User: The target is a Streptomyces OmpR/PhoB-type domain-containing protein, and the binder is a 71-residue minibinder.

Target: MRFAVLGTVRAWRAGTELHTGPPQQQALLAVLLASAGLPMPLHEMVSLLWGGSAPPTAANVIRRHIGSVRRMIEPGLPRMAPGQWLLGDGGGYRIDVDARSLDLLHFRELYAQARGARDTGHPERAVDRYAEALQLLEF

Starting design: SEEEEAEKQRMIREIKAKISYIQRSIARLEARAKSGKGLSKDEMKMILVRIAILKRALEVAQEFLRVRKAL

Folding the sequences together gives this model.
Amino acid sequence: MRFAVLGTVRAWRAGTELHTGPPQQQALLAVLLASAGLPMPLHEMVSLLWGGSAPPTAANVIRRHIGSVRRMIEPGLPRMAPGQWLLGDGGGYRIDVDARSLDLLHFRELYAQARGARDTGHPERAVDRYAEALQLLEF
Amino acid sequence: SEEEEAEKQRMIREIKAKISYIQRSIARLEARAKSGKGLSKDEMKMILVRIAILKRALEVAQEFLRVRKAL
């Protein structure tokens, strides 16, 4: 699995791009990816999607979108099964991503490497890492 | 050398162009979010997430420019 969030929200399985769903599902996926593998509590997801105007059914709407994202990522996943990528965590959810599977984390890794090279007296290596990081921005 | 200096100046121009593009993209998205016209709440949330990501990318690009100019 690969995910991208630096531009539009995108996902690939084995090199094949997936349809990321309707706007509310895409927003949820983007928020989880932007959390970069950290868990997001359910109440924070409610706040992010509706602000102060959440319906009484907001939590159930989120759970339905979580199920849809899970089945988009892992086709054939049984209903109610969590799968391997979008995990429940302490009353919230997280996507199990790293720098190899998410462009945001790869970007952060390159940036950290660029600063490390600068700070240890390797400025030409720093330039290379910065350039690689900016190439991920696809402009 | 002249080739190394020319490559440096080409890279500086490219970084500056990318900074300008990111700044314009942020401005366009912020204006769209402020107007709210034709936006669902879900579309608004996507715009805000994209603004946050672009602002972080802007910081990185500006740091790169400073480092490249210093070399």
């Amino acid at each position: 699995m690969r995910f991208a969030v630096l531009g539009t929200v995108r996902a690939w399985r084995a090199g094949t791009e997936l349809h990321t769903g309707p706007p509310q599902q895409q927003a949820l996926l983007a928020v989880l990816l932007a959390s970069a593998g950290l868990p997001m509590p359910l109440h924070e997801m409610v706040s992010l999607l509706w602000g102060g105007s959440a319906p009484p059914t907001a939590a159930n709407v989120i759970r339905r979108h979580i199920g849809s994202v899970r089945r988009m990522i892992e086709p054939g996943l049984p209903r109610m099964a969590p799968g391997q990528w979008l995990l429940g965590d302490g009353g919230g959810y997280r996507i199990d991503v790293d720098a190899r599977s998410l462009d945001l984390l790869h970007f952060r890794e390159l940036y950290a490497q660029a600063r490390g090279a600068r700070d240890t007296g390797h400025p030409e290596r720093a330039v290379d890492r910065y350039a690689e990081a900016l190439q991920l921005l696809e402009f | 050398s002249e080739e190394e200096e020319a490559e440096k100046q080409r890279m500086i121009r490219e970084i500056k162009a990318k900074i300008s593009y990111i700044q314009r993209s942020i401005a366009r998205l912020e204006a769209r979010a402020k107007s709210g016209k034709g936006l669902s709440k879900d579309e608004m949330k996507m715009i805000l997430v994209r603004i946050a990501i672009l602002k972080r990318a802007l910081e990185v690009a500006q740091e790169f420019l400073r480092v490249r100019k210093a070399l």

How does this design sit on the target?

Model: Its second helix makes most of the contact. Binder Met46 rests against target Val9, Gln26, Ala27 and Ala30, and binder Ile53 against target Val5 and Leu6. Further along, binder Val60, Glu63 and Phe64 meet a helical target surface that includes Tyr111, Tyr130 and Leu134. The first helix lies beside target Phe139.

These structures, like every effect on binding, are a computer model's judgement rather than a measurement.

User: The incumbent, meaning the best design so far, begins as the starting design. If it acquires I22V, R50K and E63L, which way would binding move?

Model: Sharply downward, the predictions say. Binder Glu63 hydrogen-bonds to target Tyr111 and Tyr130 and forms a salt bridge with target Arg118, and leucine can do neither. That is a plausible cause, but the mutations come together and the variant cannot be placed reliably.

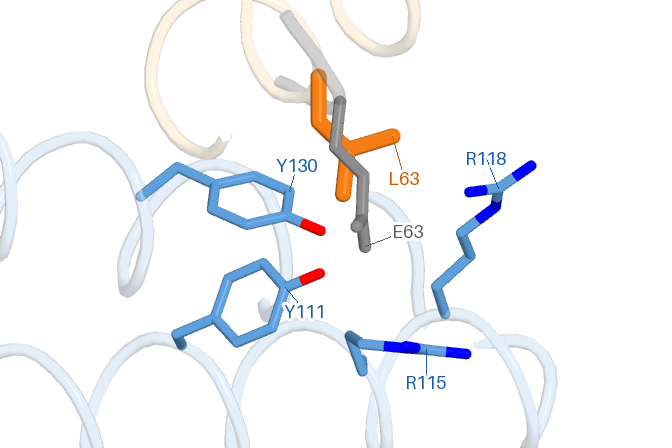
E63L beside target Tyr111, Arg115, Arg118 and Tyr130, with the old side chain gray, the new one orange and target residues blue. The close-ups each come from a single predicted structure, whose polar contacts are dashed; the text goes by what most predictions agree on, which may be fewer bonds.

User: Does E63H alone leave binding intact?

Model: No, it impairs predicted binding, and the pose becomes uncertain. Histidine can form hydrogen bonds but lacks a negative charge, which suggests that glutamate's carboxylate matters beside target Arg118.

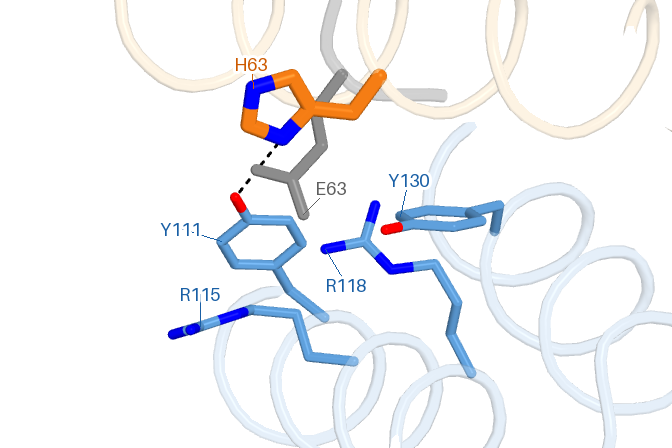
E63H with target Tyr111, Arg115, Arg118 and Tyr130.

User: Do M11V, F64V and L71F improve binding, or are they a liability?

Model: They are a serious predicted liability. In the incumbent, binder Met11 touches target Val127, binder Leu71 touches target Pro123, and binder Phe64 spans target Val127, Tyr130, Ala131 and Leu134. Valine probably covers that patch less well than the ring, though no trustworthy pose emerges and no mutation can be singled out.

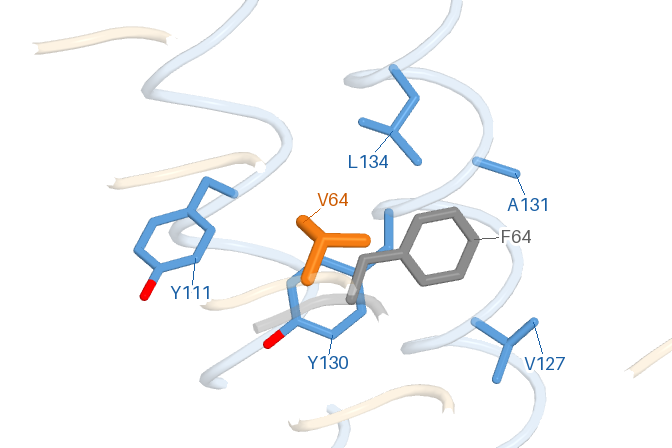
F64V with target Val127, Tyr130, Ala131 and Leu134.

User: How would you characterise the impact of I53Y on the bound state?

Model: The modelled bound state is greatly stabilised, and this variant becomes the incumbent. Where isoleucine rests on target Val5 and Leu6, tyrosine lies against target Leu6, Leu137 and Glu138 and hydrogen-bonds to the backbones of Leu6 and Glu138. Its reach and hydroxyl probably help by bridging two target loops. The binder also shifts, and its Asp42 loses hold of target Gln24.

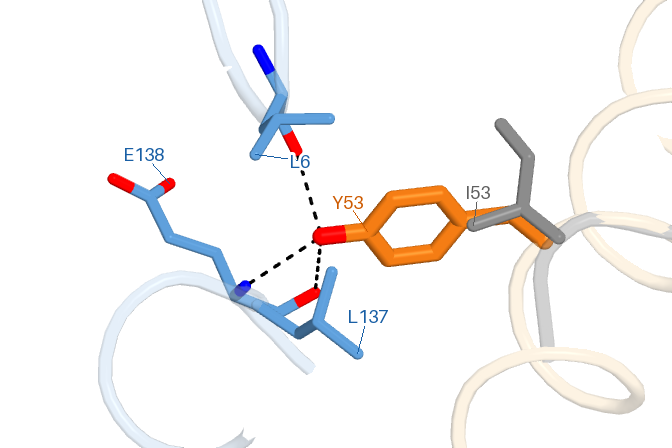
I53Y with target Leu6, Leu137 and Glu138, the old binder overlaid on the new pose.

User: Suppose the new incumbent acquires R56G. Where would binding go?

Model: Probably nowhere; the prediction stays about flat, and the mutation is not kept. Binder Arg56 only grazes target Phe107 and Tyr111, so glycine, which makes no lasting contact, seems to give up little.

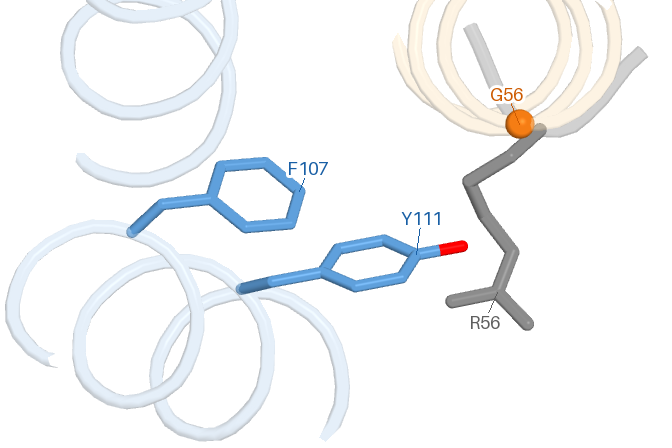
R56G with target Phe107 and Tyr111.

User: Does D42A leave binding intact?

Model: No, predicted binding weakens, so the incumbent stays. Binder Asp42 has no settled partner, whereas alanine touches target Leu48 and their backbones form a hydrogen bond. But the pose moves, and binder Tyr53 loses its hydrogen bond and packing with target Glu138. That distant loss may outweigh the local gain.

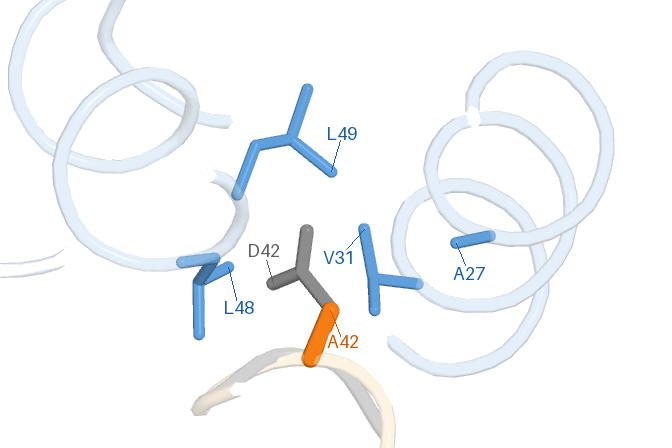
D42A with target Ala27, Val31, Leu48 and Leu49, the old binder overlaid on the new pose.

User: Are R50N, E63I and F64K together an improvement or a liability?

Model: A large predicted liability, with no dependable pose. Binder Arg50 only skims the target, but E63I removes salt bridges to target Arg115 and Arg118, and F64K brings a charge to a hydrophobic patch. Either could hurt, and this round does not separate the mutations.

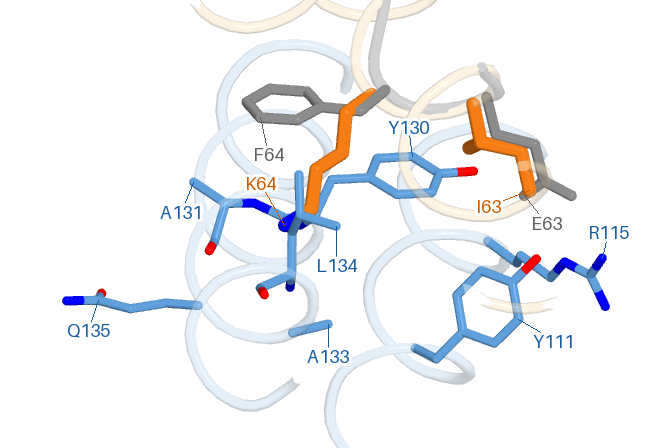
E63I and F64K with target Tyr111, Arg115, Tyr130 and Leu134, the variant overlaid on the earlier pose.

User: What do D42A, Y53I and R56G together do to the bound state?

Model: They stabilise it in the model, and all three carry forward. The pose shifts: binder Ala42 meets target Gln24, Ile53 returns to target Val5 and Leu6, and Gly56 has no regular partner. Tyrosine's hydrogen bonds go, but binder Met11 and Ile15 gain packing on target Val127 and Leu134, and binder Lys18 hydrogen-bonds to the backbone of target Leu137.

Closer engagement of the first helix may explain the gain. Alone, D42A is unfavourable and R56G neutral, so single results need not foretell a combination.

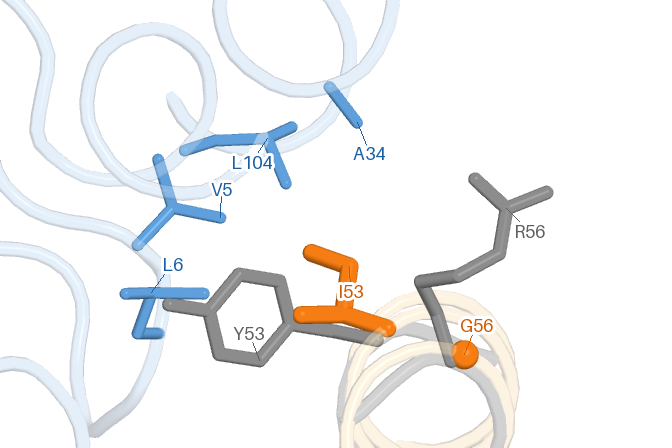
Y53I and R56G with target Val5, Leu6, Ala34 and Leu104, the old binder overlaid on the new pose.

User: If this incumbent takes on K18N, M46S and E63V, which direction would binding move?

Model: Steeply downward, by prediction, with the binder's placement left in doubt. Asparagine may be too short to reach the backbone of target Leu137, serine offers less surface than methionine to target Gln26, Ala27 and Ala30, and valine cannot pair with target Arg118. Each could contribute.

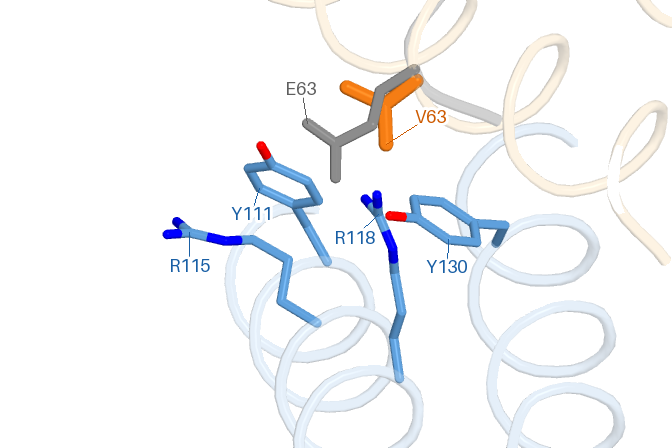
E63V with target Tyr111, Arg115, Arg118 and Tyr130, the variant overlaid on the earlier pose.

User: Is binding preserved with R24S?

Model: Yes, predicted binding is essentially untouched, and the incumbent stands. Neither residue at this first-helix position engages the target consistently, which probably explains it, although binder Met46 loses touch with target Ala30.

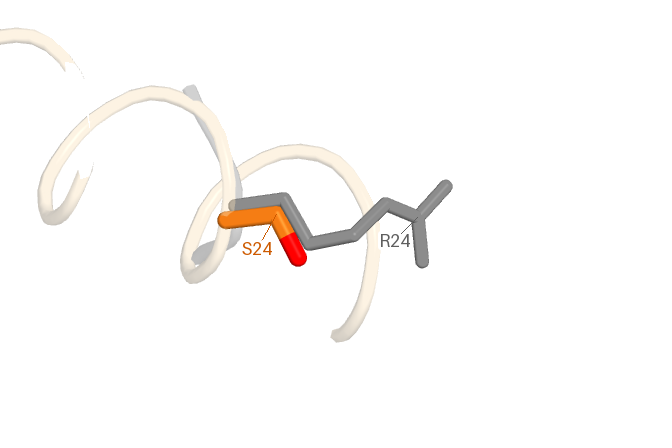
R24S, with no target residue near enough to draw.

User: Does K18I help binding or hinder it?

Model: Neither; it is computed to be neutral and is not adopted. Isoleucine keeps lysine's contact with target Leu134 and trades the hydrogen bond to target Leu137 for packing against target Phe139. The changes may roughly cancel.

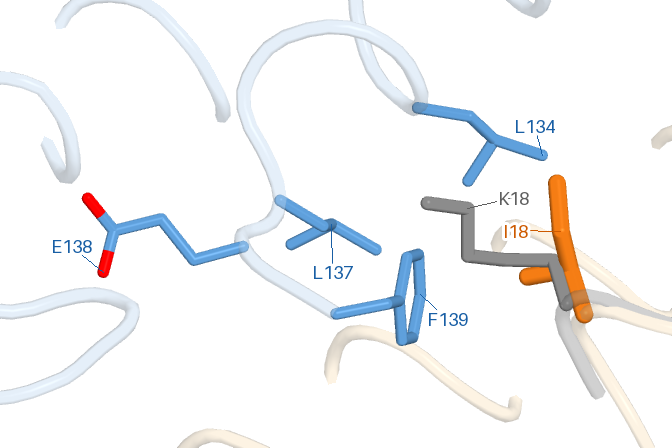
K18I with target Leu134, Leu137, Glu138 and Phe139.

User: How do R50P, I53V and V60E affect the bound state?

Model: It is strongly destabilised in the model, which settles on no clear pose. Proline could disrupt the binder's second helix, I53V trims a side chain facing target Val5 and Leu6, and V60E puts a charge against target Phe107 and Tyr111. Their shares of the loss are unknown.

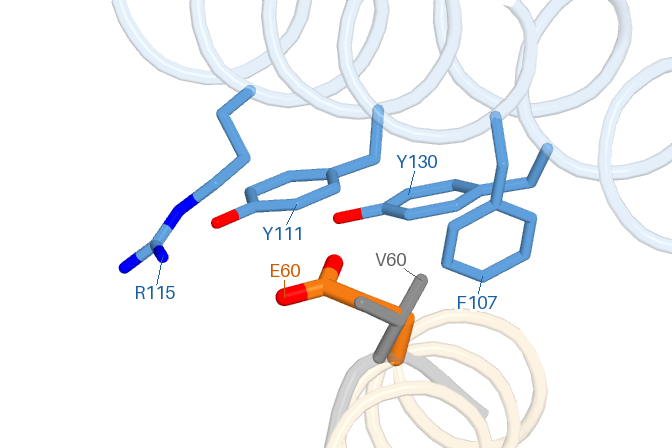
V60E with target Phe107, Tyr111, Arg115 and Tyr130.

User: Were the incumbent to acquire I53E, which way would binding go?

Model: Far downward, the model expects. Isoleucine sits against target Val5 and Leu6, while glutamate hardly reaches them, and binder Ile15 and Lys18 also lose contacts. A carboxylate probably gains too little at this hydrophobic spot to repay shedding its water.

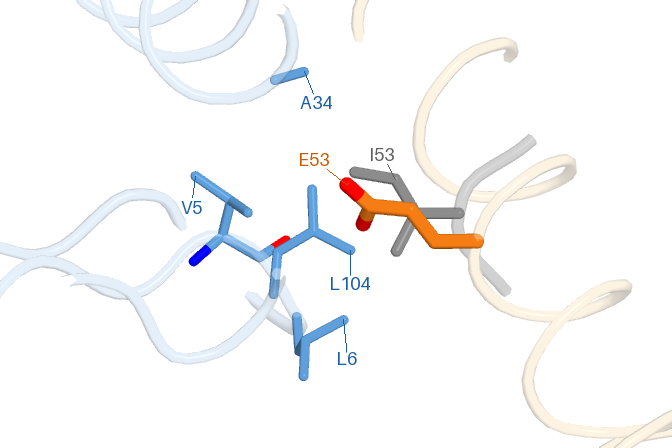
I53E with target Val5, Leu6, Ala34 and Leu104.

User: Does Y21F leave binding intact?

Model: Yes, it is predicted to be about the same, and the incumbent keeps tyrosine. Both rings lie against target Phe139, so the hydroxyl appears dispensable.

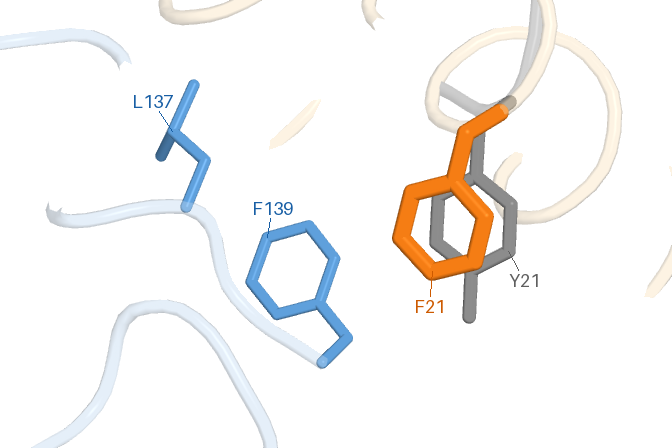
Y21F with target Leu137 and Phe139.

User: Do A61F, E63L and V67E improve binding, or are they a liability?

Model: They are a predicted liability and are dropped. Binder Phe61 extends alanine's contact with target Leu134 to Phe107, Ala133 and Leu137. Binder Glu67 forms a salt bridge with target Arg118 but gives up valine's packing on target Tyr130. Binder Leu63 still touches target Tyr111 and Tyr130, without glutamate's hydrogen bonds or salt bridge. The added contacts apparently fail to cover the losses.

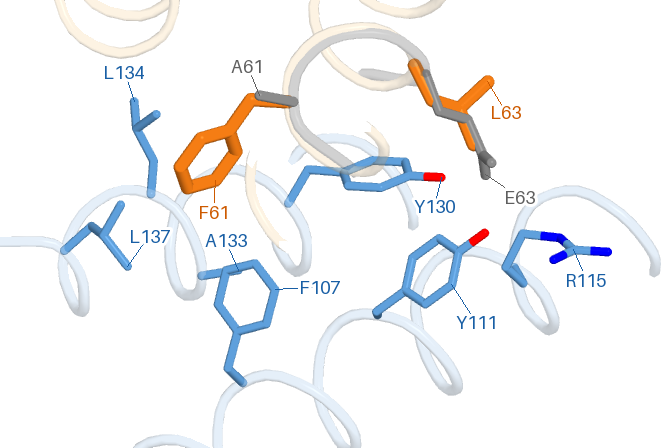
E63L and A61F with target Phe107, Tyr111, Tyr130, Ala133, Leu134 and Leu137.

User: How would you describe the effect of I22Y on the bound state?

Model: The modelled bound state is stabilised, making this the incumbent. Isoleucine only brushes target Leu137 and Phe139, and tyrosine only brushes target Leu134 and Leu137, so direct contacts do not explain it. The benefit may be indirect: binder Lys18 gains a salt bridge with target Glu138, Glu59 a hydrogen bond to target Tyr111, and Val60 packing on target Leu134. Against that, binder Ile15 and Tyr21 lose packing, and Lys18 its hydrogen bond to the target backbone.

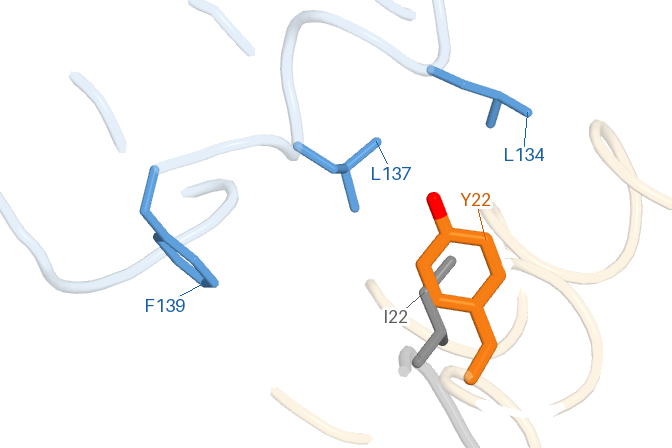
I22Y with target Leu134, Leu137 and Phe139.

User: Which design ranks best overall?

Model: The one carrying I22Y, D42A and R56G. It is predicted to bind far better than the start, and its interface is modelled with confidence.

Final design: SEEEEAEKQRMIREIKAKISYYQRSIARLEARAKSGKGLSKAEMKMILVRIAILKGALEVAQEFLRVRKAL

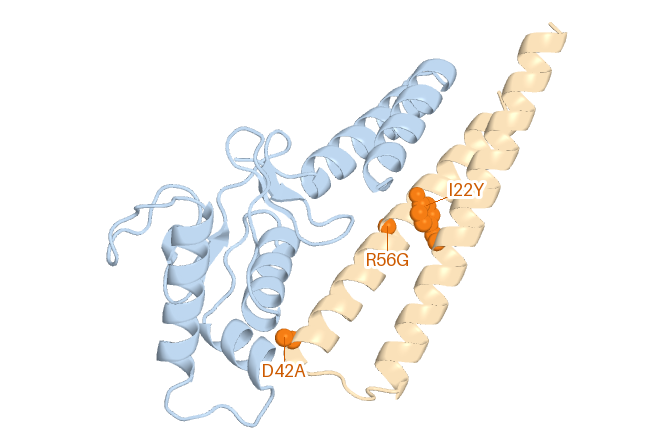
The whole final complex, target pale blue and binder pale orange, with side chains that differ from the start as orange spheres.

User: What does this target want from a binder?

Model: The predictions favour a helix with a mostly hydrophobic face and a charged anchor. That anchor is binder Glu63, facing target Tyr111, Tyr130 and Arg118; every variant replacing it ranks lower. Binder position 53 favours a sizeable uncharged side chain against target Leu6, either isoleucine or tyrosine depending on the rest of the design. Hydrophobic side chains also look worth keeping at binder Met46, Val60 and Phe64, though that evidence comes from combined mutations.

Around this core, the predictions favour binder Tyr22, and Ala42 in company with Ile53 and Gly56, while tolerating the substitutions tried at 18, 21 and 24. They argue against a negative charge at binder position 53 and, less directly, against charges at 60 or 64, smaller side chains at 46 or 64, and proline within the contact helix.